Interviewer: What is the target?

Designer: A DUF1934 domain-containing protein from Candidatus Egerieicola, possibly just one domain of it. The site consists mostly of strands, with both hydrophobic and charged side chains.

Interviewer: The target sequence is: MKQTGQDVSICIRTQTLVDGEEENTELYTQGRYYEKNGSWYITYEETETTGYQGCRTTLRAQDHQVSLIRQGDYRSRLVVEENQRNIGYYATPVGELMIGVSAKEVVNRLTPFGGTLEFAYALDLNASLLSDNRITIEVSLPEIDTQVNLQTGERTE

The starting design, a helical minibinder of 69 residues, is: MSRRERAFRALGEKLDRLFREAVREAGEGSASPEERKAFLKFKLAVYYLLSDVTKSPPPESIIKEVLEQ

In silico complex, binder last:
């Protein structure tokens, strides 16, 4: 079976606020990037870093909505839809959660040449706030030709 | 204590308060052993969620504290 799309580098930056405590992280990974029926798809394999090794995560990006879908042993589906609260299913190794996802913003700047996807949302359990989150996904295509460093003819900008 | 540990602990303490309130509203003097065990599993699941959102493993000290309760 042929893989869909193209290989890309993915940088995931998170800003999370939990009861006044702020955490910022970056994760670099590799994945696939493609367009289907007017939506962009970013897919990558989970590693042990997140505790979901062996699962595959796909982000389906539209203008005002992002669906976060996980396949494998621990399945989930969360929908980040601007100005809406959606209930999502979220599996973990120790049990399943039904999570409220209240989207504040989706900024989709994905193009055939890569780009950025940013979305902000609050997570809740029965309307009790868990965290406020802002996620930035940067998709980069390979730049092999622009990285050539000739002897005295260094690559040009 | 690291910033990440503080965030996880803050969330855990919020869940603890919500659990105590729920037990009180049900007219119980204290949680049963079964209720406490179910709550601790739920707390761990929430920690997995926070770990996933932040793309970083949960602090081992925080997980150990829950498992030792």
């Amino acid at each position: 079976m042929k893989q869909t799309g193209q290989d890309v580098s993915i940088c995931i930056r998170t800003q999370t606020l939990v009861d006044g405590e702020e955490e910022n992280t970056e994760l670099y990974t590799q994945g696939r990037y493609y367009e289907k029926n007017g939506s962009w798809y970013i897919t990558y394999e989970e590693t042990e870093t997140t505790g979901y090794q062996g699962c595959r995560t796909t982000l389906r990006a539209q203008d005002h909505q992002v669906s976060l879908i996980r396949q494998g042993d621990y399945r989930s589906r969360l929908v980040v839809e601007e100005n809406q609260r959606n209930i999502g299913y979220y599996a973990t190794p120790v049990g399943e959660l039904m999570i409220g996802v209240s989207a504040k913003e989706v900024v989709n700047r994905l193009t055939p040449f890569g780009g950025t996807l940013e979305f902000a949302y609050a997570l809740d359990l029965n309307a009790s706030l868990l965290s406020d989150n802002r996620i930035t996904i940067e998709v980069s295509l390979p730049e092999i030709d622009t990285q050539v460093n000739l002897q005295t003819g260094e690559r040009t900008e | 204590m690291s910033r990440r540990e503080r965030a996880f602990r803050a969330l855990g303490e919020k869940l603890d308060r919500l659990f105590r309130e729920a037990v009180r509203e049900a007219g119980e003097g204290s949680a049963s052993p079964e209720e406490r065990k179910a709550f601790l599993k739920f707390k761990l699941a929430v920690y997995y969620l926070l770990s996933d959102v932040t793309k970083s493993p949960p602090p081992e000290s925080i997980i150990k504290e829950v498992l030792e309760q």

How should we read the results?

Designer: Every structure and binding effect here is computed, with nothing measured in a laboratory. Each trial mutates the current lead and is compared with it.

Interviewer: The first trial changes the binder's R to K at position 6 and L to F at 11, both in helix 1. R6 forms a salt bridge with target E21, and L11 rests against target L130.

Designer: It ranks far worse. F11 adds target V18, but K6 makes no lasting contact. Lysine keeps the charge yet may lack arginine's reach.

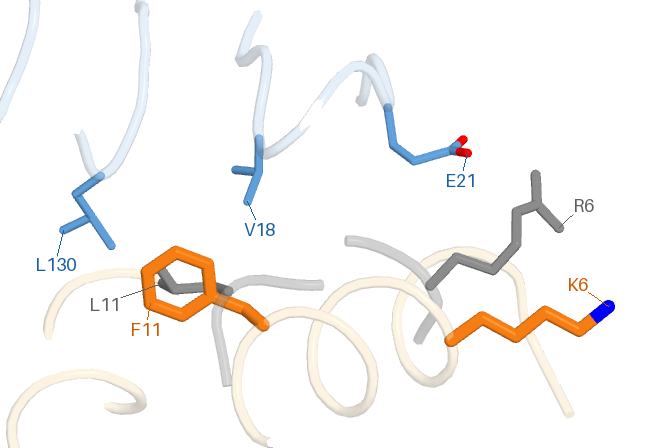
R6K and L11F beside target V18, E21 and L130, with old side chains gray, new ones orange and target residues blue. Throughout, dashed lines are the polar contacts of just the one model drawn; the text goes by what most predictions agree on, which may be fewer bonds.

Interviewer: What about L to F at 11 with R to N at 3 and S to Y at loop position 56? R3 grazes target E22 and E23, and S56 grazes target T49.

Designer: Binding is predicted to diminish sharply. F11 again reaches target V18, N3 drifts away, and Y56 gains little. The binder's R6 loses target E21, a possible cost shared with the previous trial.

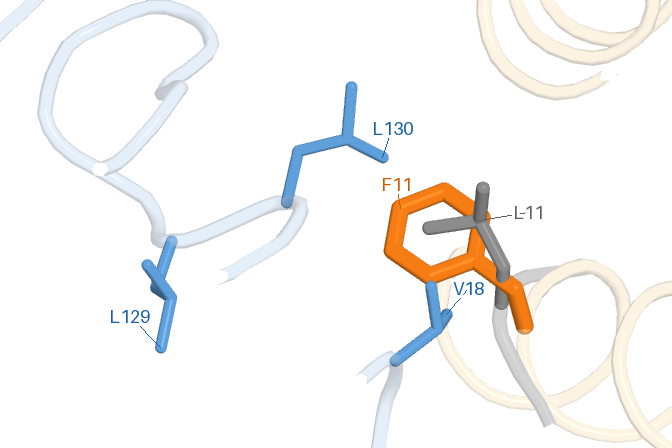
L11F with target V18, L129 and L130.

Interviewer: In helix 2, L becomes I at 44 and F at 50. L44 skims target V94, while L50 lies against target V18.

Designer: It ranks about the same, so neither is kept. I44 settles onto target V94 and F50 adds target T16, but other binder residues lose target L123 and L130 contacts, perhaps cancelling the gain.

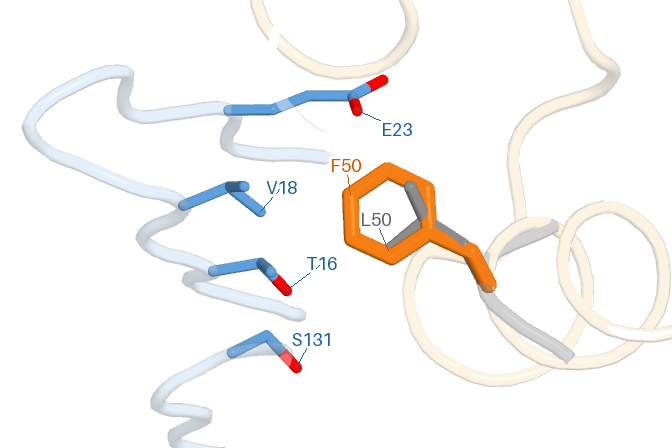
L50F with target T16, V18, E23 and S131.

Interviewer: Next come R to H at 3 and K to E at 55. In the loop, K55 lies against target I12 and L27 and hydrogen-bonds to target Y44, near target R70.

Designer: This variant is much less likely to bind, by the model. H3 remains peripheral. E55 keeps the packing and hydrogen bond, but its negative charge near target E46 may be repelled.

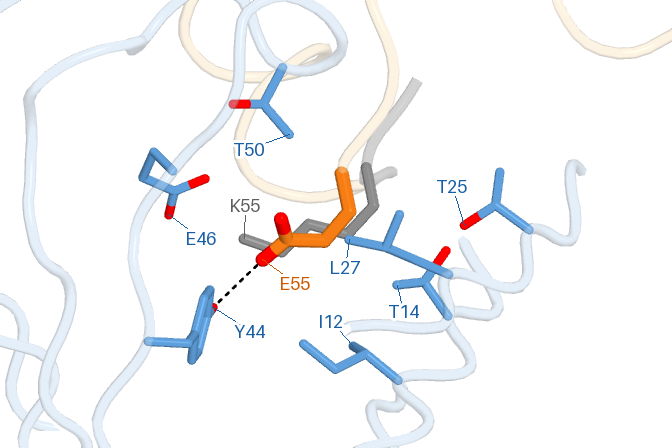
K55E with target I12, L27, Y44 and E46.

Interviewer: And K to M at 14, A to E at 45 and L to Q at 49? K14 hydrogen-bonds to target L129's backbone. A45 meets target T92 and L97, and L49 nestles among target Y90, L97, I99 and L123.

Designer: It ranks far worse, and the model cannot place the binder reliably. Putting polar groups into a hydrophobic patch is a plausible cause, though K14's hydrogen-bonding group goes too.

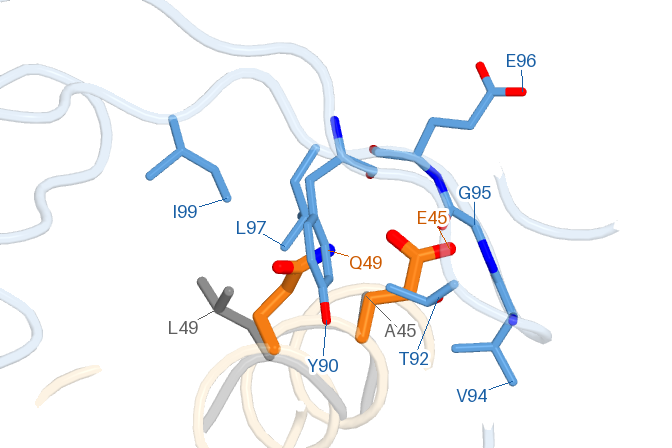
A45E and L49Q, overlaid on the earlier design's pose, with target Y90, T92, L97 and I99.

Interviewer: Now L to Y at 18 and D to H at 52. L18 brushes target S128. D52 sits against target Y52, near target E46, with a salt bridge to target R70 and a hydrogen bond to target Y90.

Designer: The pair is predicted to bind much worse. Y18 leans on target S128 and H52 hydrogen-bonds to target R70, but the salt bridge and the bond to target Y90 vanish. That suggests the carboxylate matters.

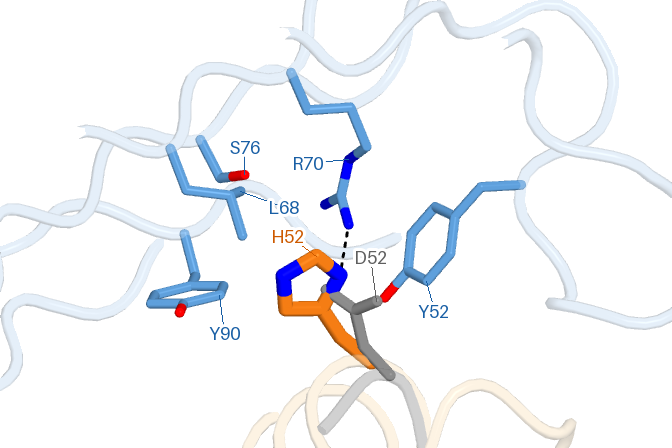
D52H with target Y52, R70 and Y90.

Interviewer: Suppose R goes to I at 6 and D to K at 52, changing the partners of target E21 and R70.

Designer: The ranking is far worse, with no dependable bound arrangement. Both salt-bridging groups are gone, and lysine would probably repel target R70.

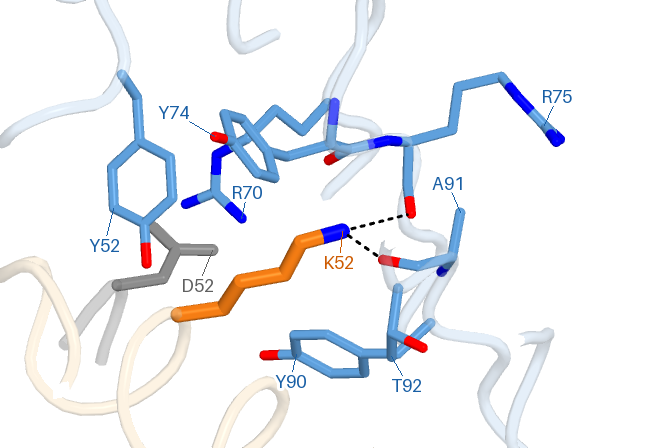
D52K with target Y52, R70 and Y90.

Interviewer: What about K to Y at 14 and S to Y at 56, which contact target L129's backbone and, faintly, target T49?

Designer: They are predicted to diminish binding greatly. Y14 only skims target S128 and L129, and Y56 skims target T25, T49 and T50. The rings seem to offer little for the lost hydrogen bond.

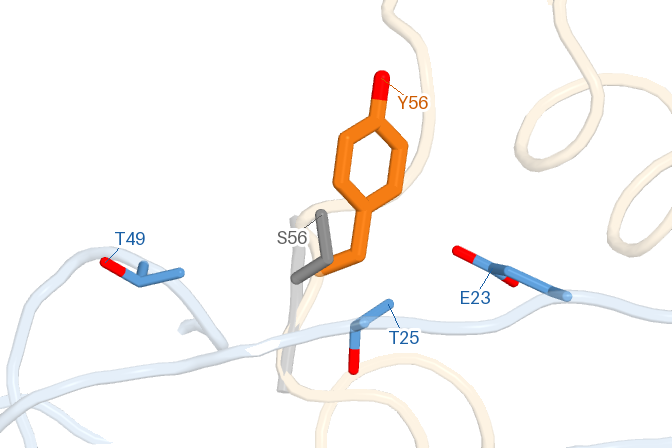
S56Y with target E23, T25 and T49.

Interviewer: Then D to F at 52, the partner of target R70, and K to A at 55, the partner of target Y44?

Designer: That ranks far worse. F52 spreads onto target L68, S76 and L78, while A55 gives up target I12, L27 and Y44. Added packing apparently cannot make up for the lost salt bridge and lysine contacts.

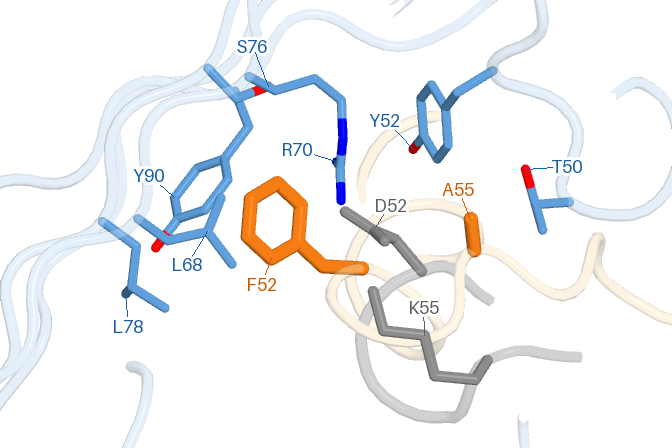
D52F and K55A with target Y52, L68, R70, L78 and Y90.

Interviewer: Next are L to I at 50, beside target V18, and T to M at 54. T54 touches target T16 and makes a backbone hydrogen bond to target T25.

Designer: The pair is predicted to boost binding and becomes the current lead. I50 makes only light contact. M54 keeps those partners and adds target E23 and a backbone hydrogen bond to target T14. Its length may suit this strand surface, though the mutations share the credit.

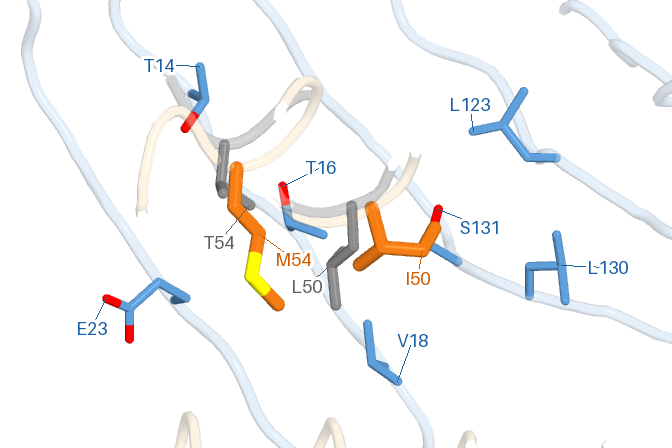
L50I and T54M with target T14, T16, V18, E23 and L130.

Interviewer: How about A to V at 7 and F to L at 42? A7 rests on target V18 and E21, and F42 on target L97 and L125.

Designer: This ranks better, and both carry forward. V7 adds target E22, while L42 keeps only target L125. The binder's L11 gains target V18, and its K14 forms a salt bridge with target D19, so helix 1 may sit more snugly.

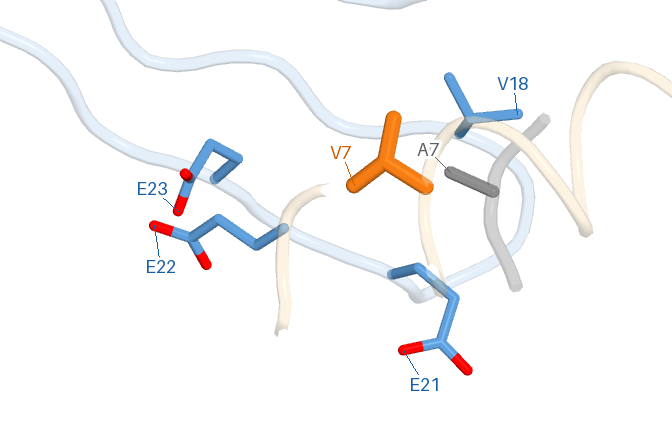
A7V with target V18, E21, E22 and E23.

Interviewer: Now R to T at 6, the partner of target E21, and L to F at 15, which grazes target L130.

Designer: Predicted binding is much worse. F15 reaches target L125 and L130, and T6 still touches target E21, but the salt bridge is gone. Every replacement of R6 has accompanied a large drop, suggesting arginine suits this spot.

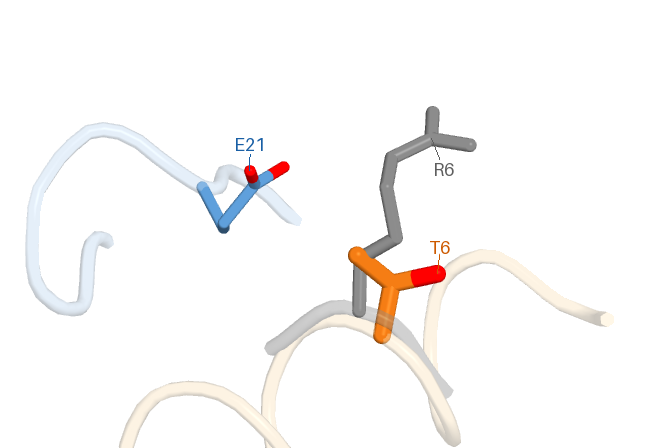
R6T with target E21.

Interviewer: What about R to K at 3, F to I at 8 and I to V at 62? R3 brushes target E22 and E23. F8, and I62 in helix 3, have no consistent target contact.

Designer: The variant is more likely to bind, by the model, and becomes the current lead. The mutated positions' contacts are unchanged, so they don't explain it. Elsewhere, the binder's R4 and L11 gain target E23 and L130, and its V53 takes over M54's backbone bond to target T14.

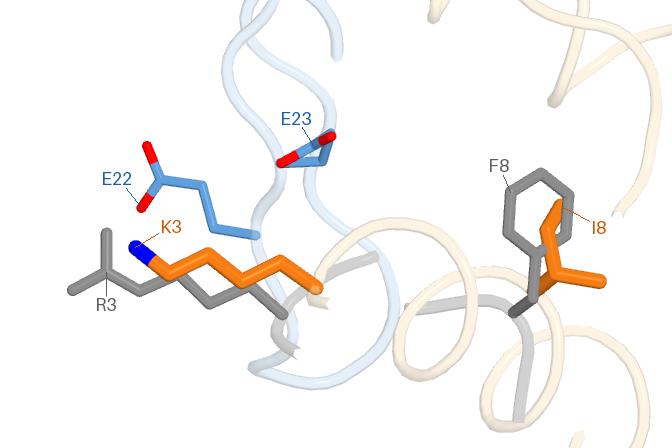
R3K and F8I with target E22 and E23.

Interviewer: Then M back to T at 54, with S to T at 56? M54 covers target T16 and E23, and S56 skims target T49 and T50.

Designer: It ranks worse. Both threonines contact target T25, and the binder's K55 gains a salt bridge with target E46. But position 54 loses target E23, and the binder's V53 loses its bond to target T14. That fits methionine helping, without isolating it.

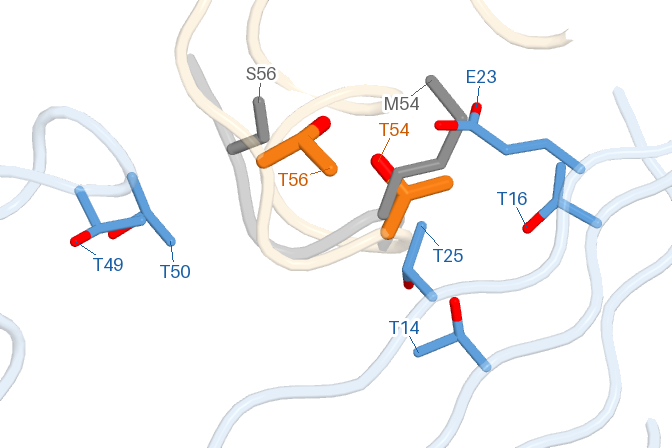
M54T and S56T with target T14, T16, E23 and T25.

Interviewer: And L to F at 11 with L to I at 15? L11 now contacts target V18 and L130, while L15 grazes the latter.

Designer: The model makes this much less likely to bind. Both keep their partners, but the binder's V46 loses target L130 and its V53 loses target T14. Every trial with F11 drops steeply, so the ring may be too bulky, though it never appears alone.

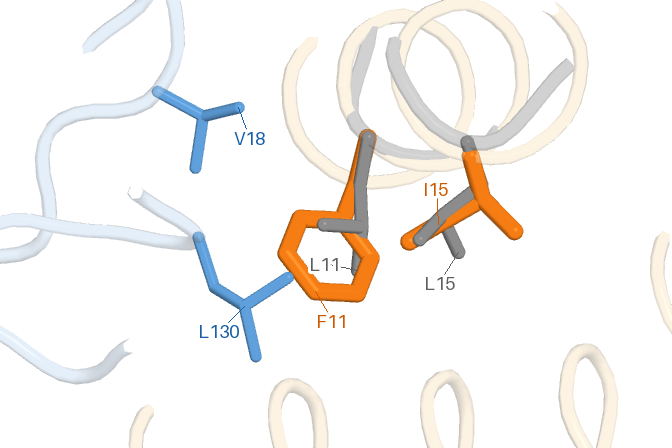
L11F and L15I with target V18 and L130.

Interviewer: What of A to R at 45, Y to F at 48 and I to A at 50? A45 meets target L97, Y48 covers target T92, P93 and V94, and I50 lightly touches target T16, L123, L130 and S131.

Designer: It ranks far worse, and no trustworthy complex emerges. Like glutamate earlier, arginine at 45 may be too large and polar beside target L97, but the other mutations could contribute.

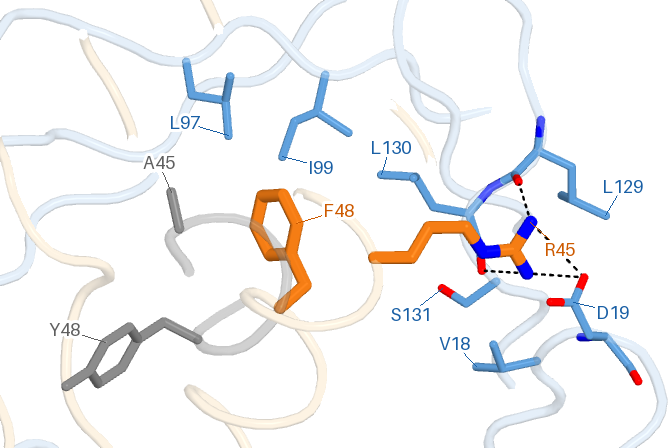
A45R and Y48F with target V18, D19, L97, I99 and L130.

Interviewer: Which design is best overall?

Designer: The current lead, with R3K, A7V, F8I, F42L, L50I, T54M and I62V. It ranks far better than the start and has a confidently predicted interface.

Its sequence is: MSKRERVIRALGEKLDRLFREAVREAGEGSASPEERKAFLKLKLAVYYLISDVMKSPPPESVIKEVLEQ

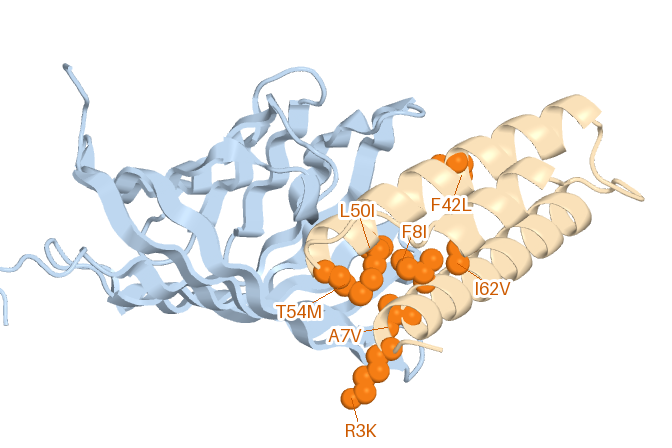
The final complex, target pale blue and binder pale orange, with side chains that differ from the start as orange spheres.

Interviewer: So what does this target want from a binder?

Designer: The predictions favor a hydrophobic center on helix 2: L42, a small A45, V46, Y48 and L49 against the target patch around V94, L97, I99 and L125. They also favor the binder's compact V7 and L11 by target V18, and its flexible M54 over target T16 and E23.

Around these, they favor the binder's acidic D52 at target R70 and Y90, R6 by target E21, K14 at target D19 and L129, and K55 along target I12 and L27. Judging from combined mutations, they disfavor polar or charged residues at binder positions 45 and 49, aromatic rings at 11, 14 and 56, and removing or reversing the charges at 6, 52 and 55.